# Reading a minibinder interface on a DUF5615 protein

A tyrosine, with its broad aromatic ring, sits on a strand of a DUF5615 domain-containing protein from Geodermatophilaceae. That strand and a nearby helix form most of the site for a 90-residue minibinder. Every structure and binding effect described here is a computational prediction, not a measurement.

Target sequence: MKLLLDEMIGPRVAQELRSRGFDAIAVAERADFRAVPDDAVLDLARVDGRVVVTVNVGDFVRLHQRSLTEGRQHSGIVMVTGQAFPQNRGFIGALVTALTAAAETSSLPGPGEIVYLRSASD

Starting binder: MSEEEKAEQRARIIRDMGINVKDLLSAMRAGLDLDELKEVMRESFKPYSKEDIREFGEFLRSQIEEQLKDSPDFKDYLEILDEIVEELTA

Co-folded model of the target and the binder:
């Protein structure tokens, strides 16, 4: 499973996911992605066949709706909500665990789909 | 627009509605904040005609009733749905 973590998700999450066998890249790890807008992030992920993982639900819902109406299919979006994944000391561990569980149960989105990630413990 | 083109457009809208309903159910199951859910639902419905939004609303209602009847937020989901459909079809 190939993932692209949006800028708001730090490089530590990507590092942990790679140790779990994911092909994960964080926007924050790439200097050439500095100040790249969300639509460009989604396009970069599409070209590379990567599922985007984002905390910015609103902006990516709008981009997803554009893809439906314009017929331009993305490679999948995982929405990480603050309600399910509060950004406290446990955020990295909870997110990595939930993404791993979703991959193991084939619950990650396919092309053109979005999925709101559920906490593995809740 | 030809009859064939109208049928293809209708099929595409039905596919989009299926995708949007699946996505909204995913948001509800994940516990998305209700104010944010309302905004997500509005964004998902607003690109479509009033007639299509009414149909979308009836389909989503049936899926909420079938899949989320035991949710503590069940009544809130239906209220949000009714509010958004009324807002966009007024």
């Amino acid at each position: 499973m190939k993932l692209l973590l949006d800028e708001m998700i730090g490089p530590r999450v990507a590092q942990e996911l790679r140790s779990r066998g994911f092909d994960a890249i964080a926007v924050a790890e790439r200097a050439d992605f500095r100040a790249v807008p969300d639509d460009a992030v989604l396009d970069l992920a599409r070209v590379d066949g990567r599922v985007v993982v984002t905390v910015n639900v609103g902006d990516f819902v709008r981009l997803h709706q554009r893809s439906l109406t314009e017929g331009r299919q993305h490679s999948g979006i995982v929405m990480v909500t603050g309600q399910a994944f509060p950004q406290n000391r446990g955020f990295i561990g909870a997110l990595v665990t939930a993404l791993t569980a979703a991959a193991e149960t084939s619950s990650l989105p396919g092309p053109g789909e979005i999925v709101y990630l559920r906490s593995a413990s809740d | 627009m030809s009859e064939e083109e109208k049928a293809e457009q209708r099929a595409r809208i039905i596919r989009d509605m299926g995708i949007n309903v699946k996505d909204l159910l995913s948001a509800m199951r994940a516990g998305l904040d209700l104010d944010e859910l309302k905004e997500v639902m509005r964004e998902s419905f607003k690109p479509y005609s009033k007639e299509d939004i009414r149909e979308f609303g009836e389909f989503l209602r049936s899926q909420i009733e079938e899949q989320l009847k035991d949710s503590p937020d069940f009544k809130d989901y239906l209220e949000i749905l009714d509010e958004i459909v009324e807002e966009l079809t007024a």

The binder's first helix lies along target residues E113 to Y116 and reaches H64, Q65 and L68 on the target helix. Its second helix meets target V61, R62 and Q65. Each candidate carries several swaps, always in the binder, and is compared with the parent, the best design so far.

## 1. K6E/R12Q/N20F

Binder K6 and R12 have no steady contacts, while N20 hydrogen-bonds to target Q65. Predicted affinity falls sharply. F20 only grazes Q65, and binder K22 and S26 lose their bonds to the target strand. A phenyl ring cannot replace an amide's hydrogen bond, which may explain part of the loss.

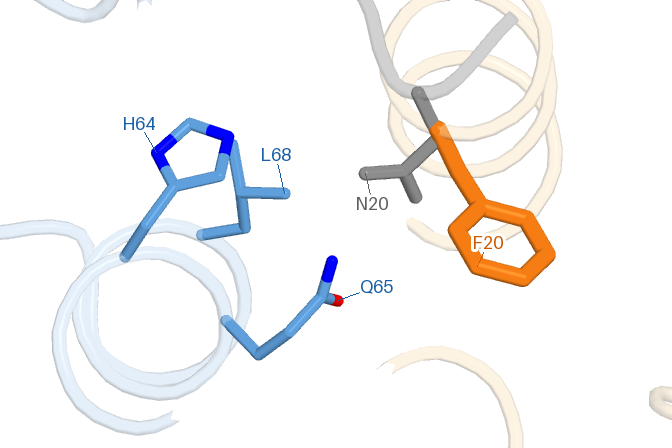
N20F near target H64, Q65 and L68, with the old side chain gray, the new one orange and target residues blue. Dashes in these pictures mark polar contacts in a single prediction; the discussion ignores those that don't recur across predictions.

## 2. R12Q/I19V/N20E/R29F

On the first helix, R12 is free, I19 rests against target L68, N20 bonds to Q65, and R29 lies near the like-charged R118. Predicted binding is greatly reduced. E20 keeps the Q65 bond and F29 lies against R118, but the shorter V19 loses L68. Binder K22, D23 and S26 also lose their polar links, apparently outweighing any relief of repulsion.

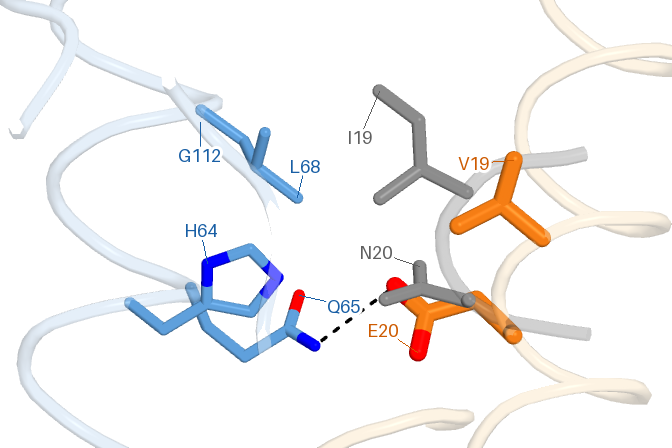
N20E and I19V with target H64, Q65 and L68.

## 3. R12E/A30Q/L32V/S44V

Binder R12 is free, A30 sits against target Y116, loop residue L32 touches T81, and S44 in the second helix bonds to Q65. The candidate is far inferior by the score, and no reliable complex emerges. Glutamine may crowd the tyrosine, and valine lacks serine's hydroxyl.

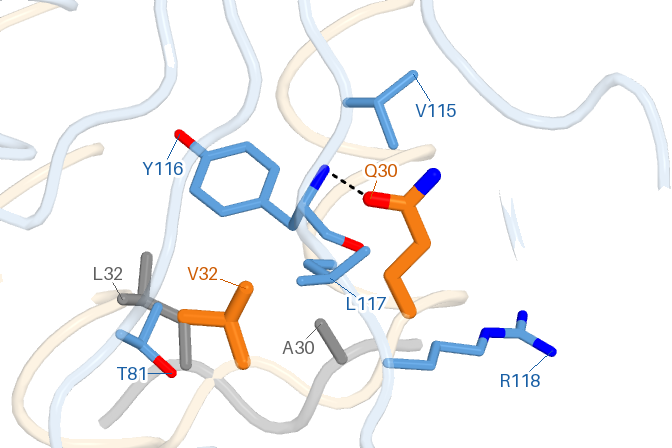
A30Q and L32V with target T81, Y116 and R118.

## 4. I19V/D23Q/L32R/Y48F

Binder I19 touches target L68, D23 bonds to H64 and leans on I114, L32 meets T81, and loop residue Y48 brushes Q65 and L68. Predicted affinity decreases steeply. The binder's placement is uncertain, though shortening I19 again could weaken the nonpolar contact with L68.

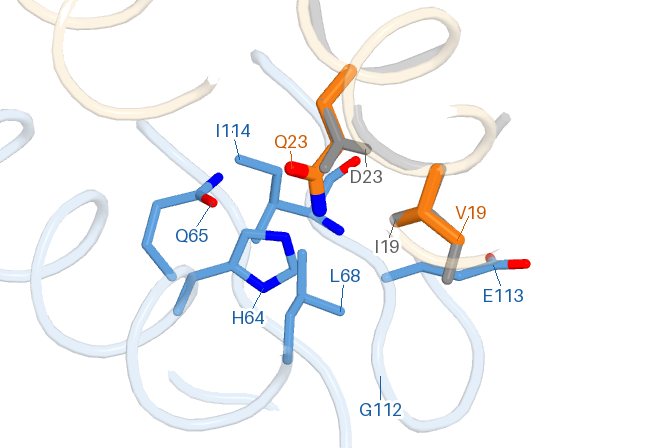
I19V and D23Q overlaid on the parent's pose, near target H64, L68 and I114.

## 5. D23N/S26N/E36Q

Binder D23 contacts target H64 and I114, S26 bonds to the Y116 backbone, and E36 in the second helix skims V57. Predicted binding is improved, and this candidate becomes the parent.

N23 now bonds to the backbone of target I114. N26 keeps the Y116 bond and adds contact with V115, while Q36 settles against V57. Binder N20 gains target H64, A30 gains R118 and D33 gains Q83, although I19 and L32 lose their packing.

Asparagine both donates and accepts hydrogen bonds, which suits exposed strand backbone. Removing D23's charge near target E113 may also help, but no swap is tested alone.

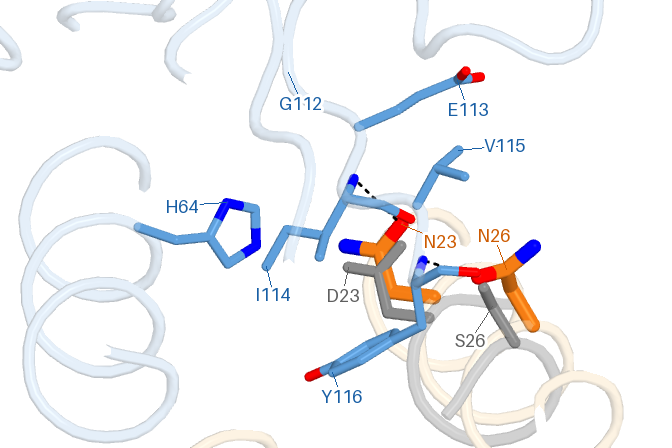
D23N and S26N along target I114, V115 and Y116.

## 6. D16P/A30L/E43F/Y48M

Binder D16 lies against target L68, A30 against Y116 and R118, and E43 against V61 and R62, while Y48 now bonds to Q65. Predicted affinity falls a long way, with no dependable pose. Proline may disturb the first helix, and methionine cannot reproduce the tyrosine's hydroxyl bond.

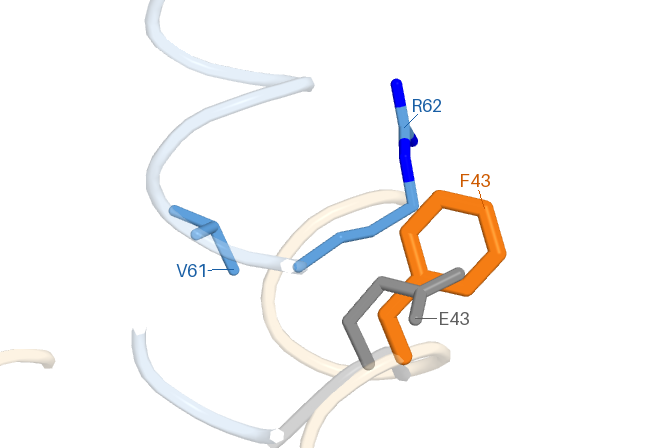
E43F overlaid on the parent's pose, beside target V61 and R62.

## 7. D16N/N20Q/A27L/E43Q

Binder D16 touches target L68, N20 bonds to H64 and Q65, A27 faces Y116, and E43 meets V61 and R62. By the score, the result is much inferior, and its docking is unresolved. Even mild swaps alter reach or charge, and leucine may be too large beside the tyrosine.

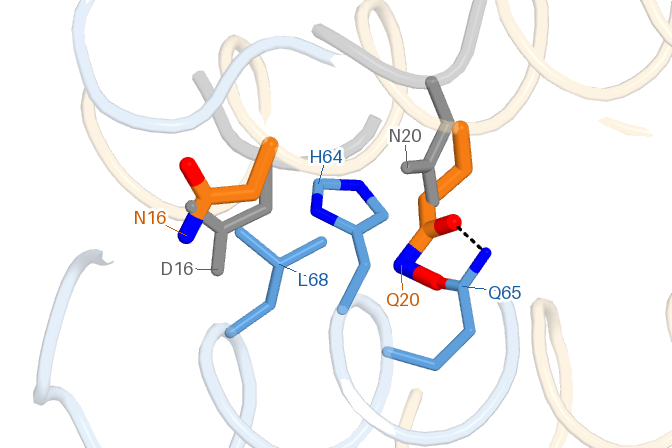
N20Q and D16N near target H64, Q65 and L68.

## 8. N23H/A27Q/E43I/Y48F

Binder N23 holds the target I114 backbone, A27 touches Y116, E43 rests on V61 and R62, and Y48 bonds to Q65. Predicted binding is strongly reduced, leaving no trustworthy pose. Larger residues at 23 and 27 may push the helix off the strand, and F48 has no hydroxyl to offer.

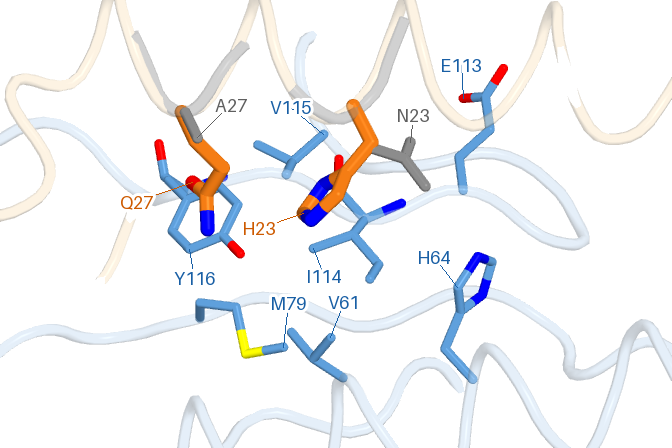
N23H and A27Q overlaid on the parent's pose, near target H64, I114 and Y116.

## 9. D16M/N20Q/N23I/N26Y

Binder D16 meets target L68, N20 bonds to H64 and Q65, and N23 and N26 bond to the backbone of I114 and Y116, respectively. There is a large decrease in predicted affinity, and the model settles on no clear arrangement. Replacing all three asparagines probably dismantles the first helix's hydrogen-bond network.

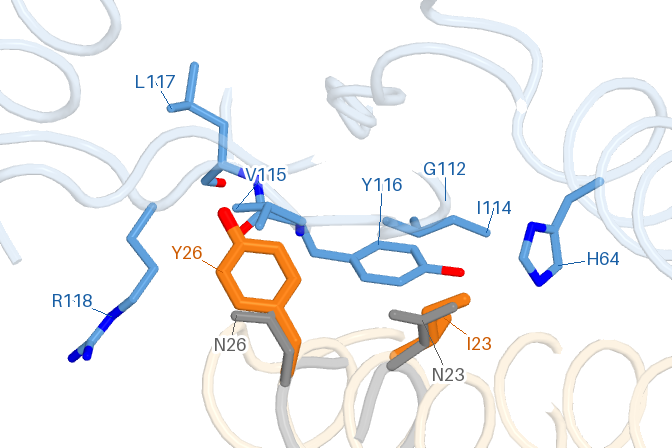
N26Y and N23I overlaid on the parent's pose, along target I114 to Y116.

## 10. N20D/N26K/E39Q/S44P

Binder N20 bonds to target H64 and Q65, and N26 contacts V115 and Y116. On the second helix, E39 and S44 lightly touch R62 and Q65. Predicted affinity falls heavily, without a credible pose. Lysine lacks asparagine's accepting oxygen, and proline could distort the second helix.

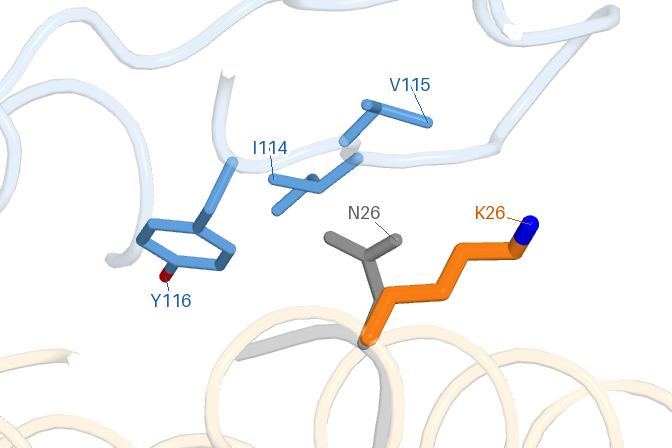
N26K overlaid on the parent's pose, beside target I114, V115 and Y116.

## 11. K22H/S44T/P47V/I84V

Binder K22 forms a salt bridge with target E113, S44 brushes Q65, loop residue P47 rests on Q65, and I84 in the fourth helix is free. Predicted affinity rises, so these swaps are carried into a new parent.

H22 lies against target E113 and hydrogen-bonds to it. Binder N23 adds a bond to the G112 backbone, and N26 trades V115 and Y116 for E113 and the I114 backbone. T44 makes only light contacts, V47 keeps Q65, V84 stays free, and E43 loses V61.

The compact histidine may let the asparagines gather around E113, although the other swaps could contribute.

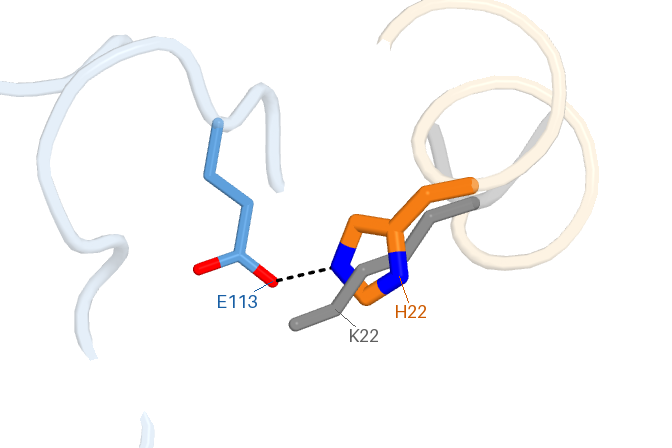
K22H beside target E113.

## 12. N20S/A30L/E43K

Binder N20 bonds to target H64 and Q65, A30 touches Y116 and R118, and E43 forms a salt bridge with R62. This candidate proves far inferior by the score and cannot be placed reliably. Lysine would face a like charge at R62, serine may fall short of its partners, and leucine may crowd Y116.

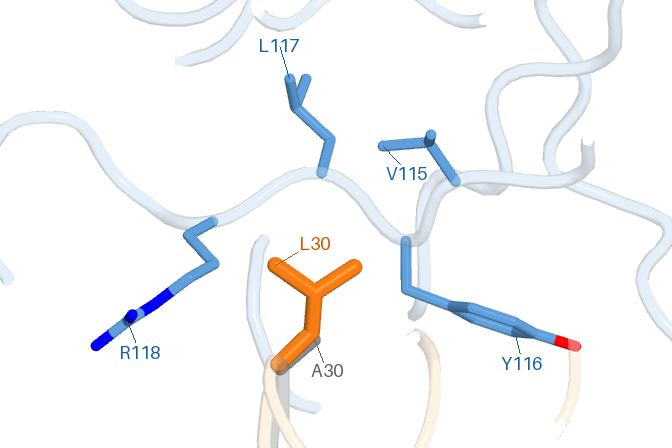
A30L overlaid on the parent's pose, near target Y116 and R118.

## 13. D16S/H22M/N26L

Binder D16 touches target L68, H22 and N26 both bond to E113, and N26 also bonds to the I114 backbone. Predicted binding is severely reduced, and the pose is undetermined. Methionine and leucine would leave the E113 carboxylate without either hydrogen-bond donor, a likely cost.

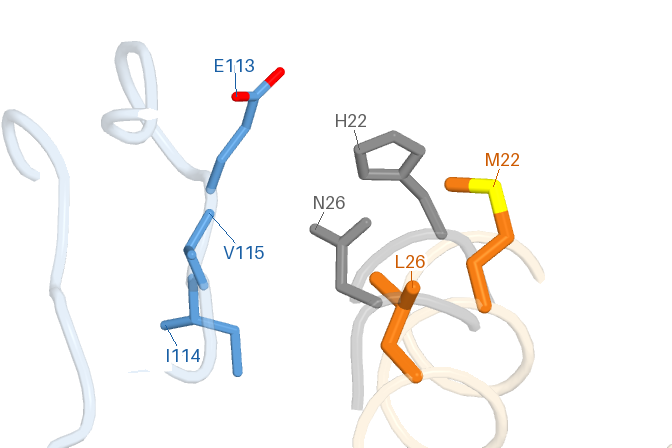
N26L and H22M near target E113, I114 and V115.

## 14. D16Y/R29W/D33H

Binder D16 rests on target L68, R29 grazes R118, and loop residue D33 bonds to Q83 through its backbone. Predicted affinity decreases. Y16 adds a bond to the L68 backbone, while W29 and H33 keep the old contacts. Binder N26 regains Y116, but H22 and N26 lose their E113 bonds and N23 loses G112. The gain at 16 seemingly cannot offset that loosening.

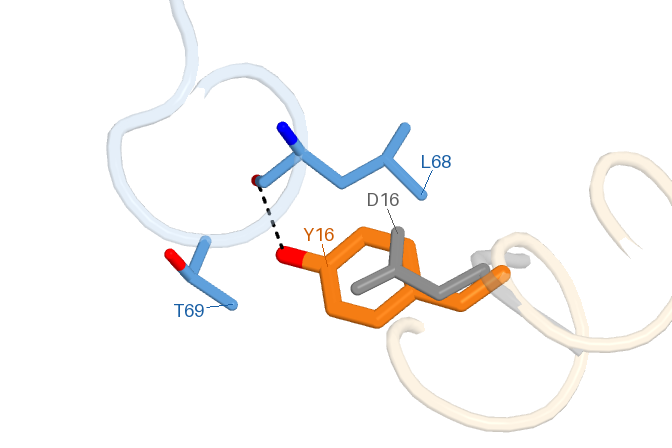
D16Y beside target L68 and T69.

## 15. N20G/A27M/A30I/T44I

Binder N20 bonds to target H64 and Q65, A27 and A30 flank Y116, and T44 skims V61 and Q65. Predicted affinity falls substantially. The binder moves to another surface, where M27 meets target D32, F33 and L44, and I30 meets A40, D43, L44 and V47. The added bulk may no longer fit against Y116, and glycine removes the side chain that held H64 and Q65.

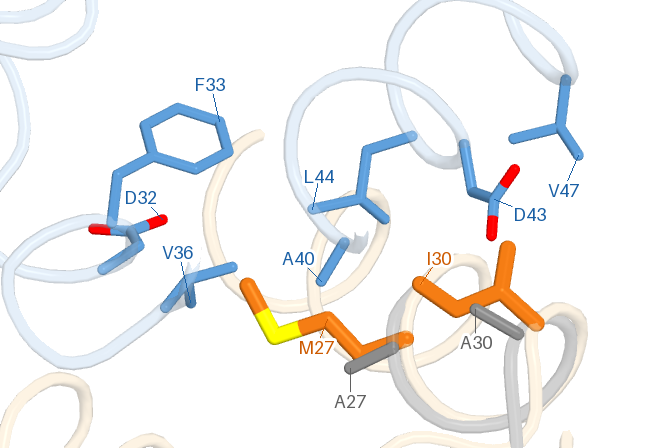
A30I and A27M near target D32, F33, A40 and L44, with the parent overlaid on the candidate's pose.

## 16. N23Y/L32F/E43R

Binder N23 bonds to target H64 and the G112 and I114 backbone, L32 now touches Y116, and E43 pairs with R62. Predicted binding is reduced by a wide margin, with no convincing complex. Tyrosine is probably too large for N23's niche, and arginine would repel R62.

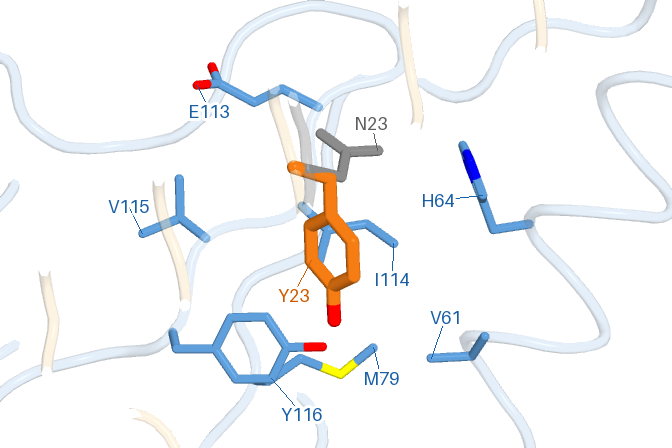
N23Y overlaid on the parent's pose, near target H64, E113 and I114.

## 17. A7E/D16N/H22K/S62A

Binder A7 and S62 have no steady contacts, D16 touches target L68, and H22 bonds to E113. The candidate is inferior by the score. N16 keeps L68 and K22 restores the salt bridge, but N23 loses G112 and N26 returns to V115 and Y116. This reverses the rearrangement in candidate 11, supporting a role for histidine without isolating it.

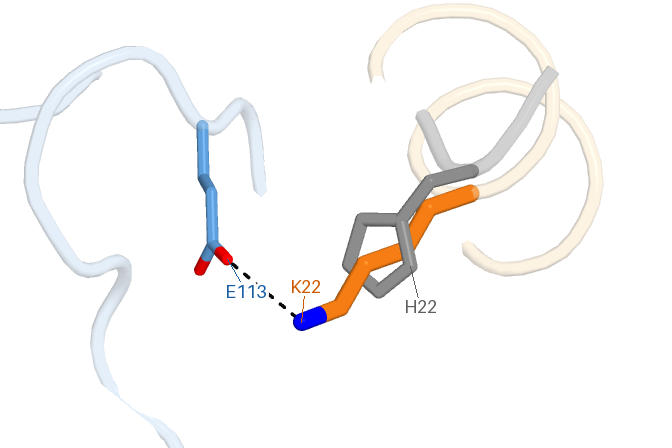
H22K beside target E113.

## What the target wants

The best design is candidate 11, carrying K22H/D23N/S26N/E36Q/S44T/P47V/I84V. Its modelled interface is confident, and its predicted binding is greatly improved over the start.

Final binder: MSEEEKAEQRARIIRDMGINVHNLLNAMRAGLDLDQLKEVMRETFKVYSKEDIREFGEFLRSQIEEQLKDSPDFKDYLEILDEVVEELTA

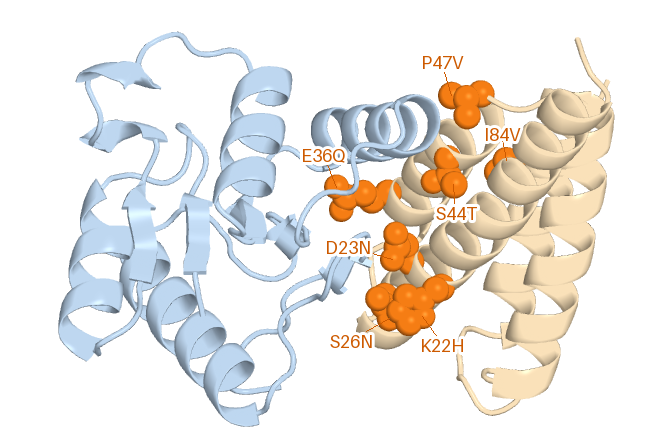
The final complex, with the target pale blue, the binder pale orange and side chains that differ from the start as orange spheres.

The predictions favor compact, polar side chains on the binder's first helix. N20 engages target H64 and Q65, while H22, N23 and N26 share E113 and the neighboring strand backbone. Small A27 and A30 leave room for target Y116, with L32 alongside, and binder D16 and I19 cover L68.

Further along the binder, they favor a loop backbone that reaches target Q83, nonpolar V40 against V61, acidic E43 opposite R62, and V47 and the hydroxyl-bearing Y48 at Q65.

Because the swaps come in groups, each preference is an inference. The predictions argue against bulk at binder positions 23, 27 and 30, nonpolar replacements for the three asparagines, positive charge at 43, and proline within the contacting helices.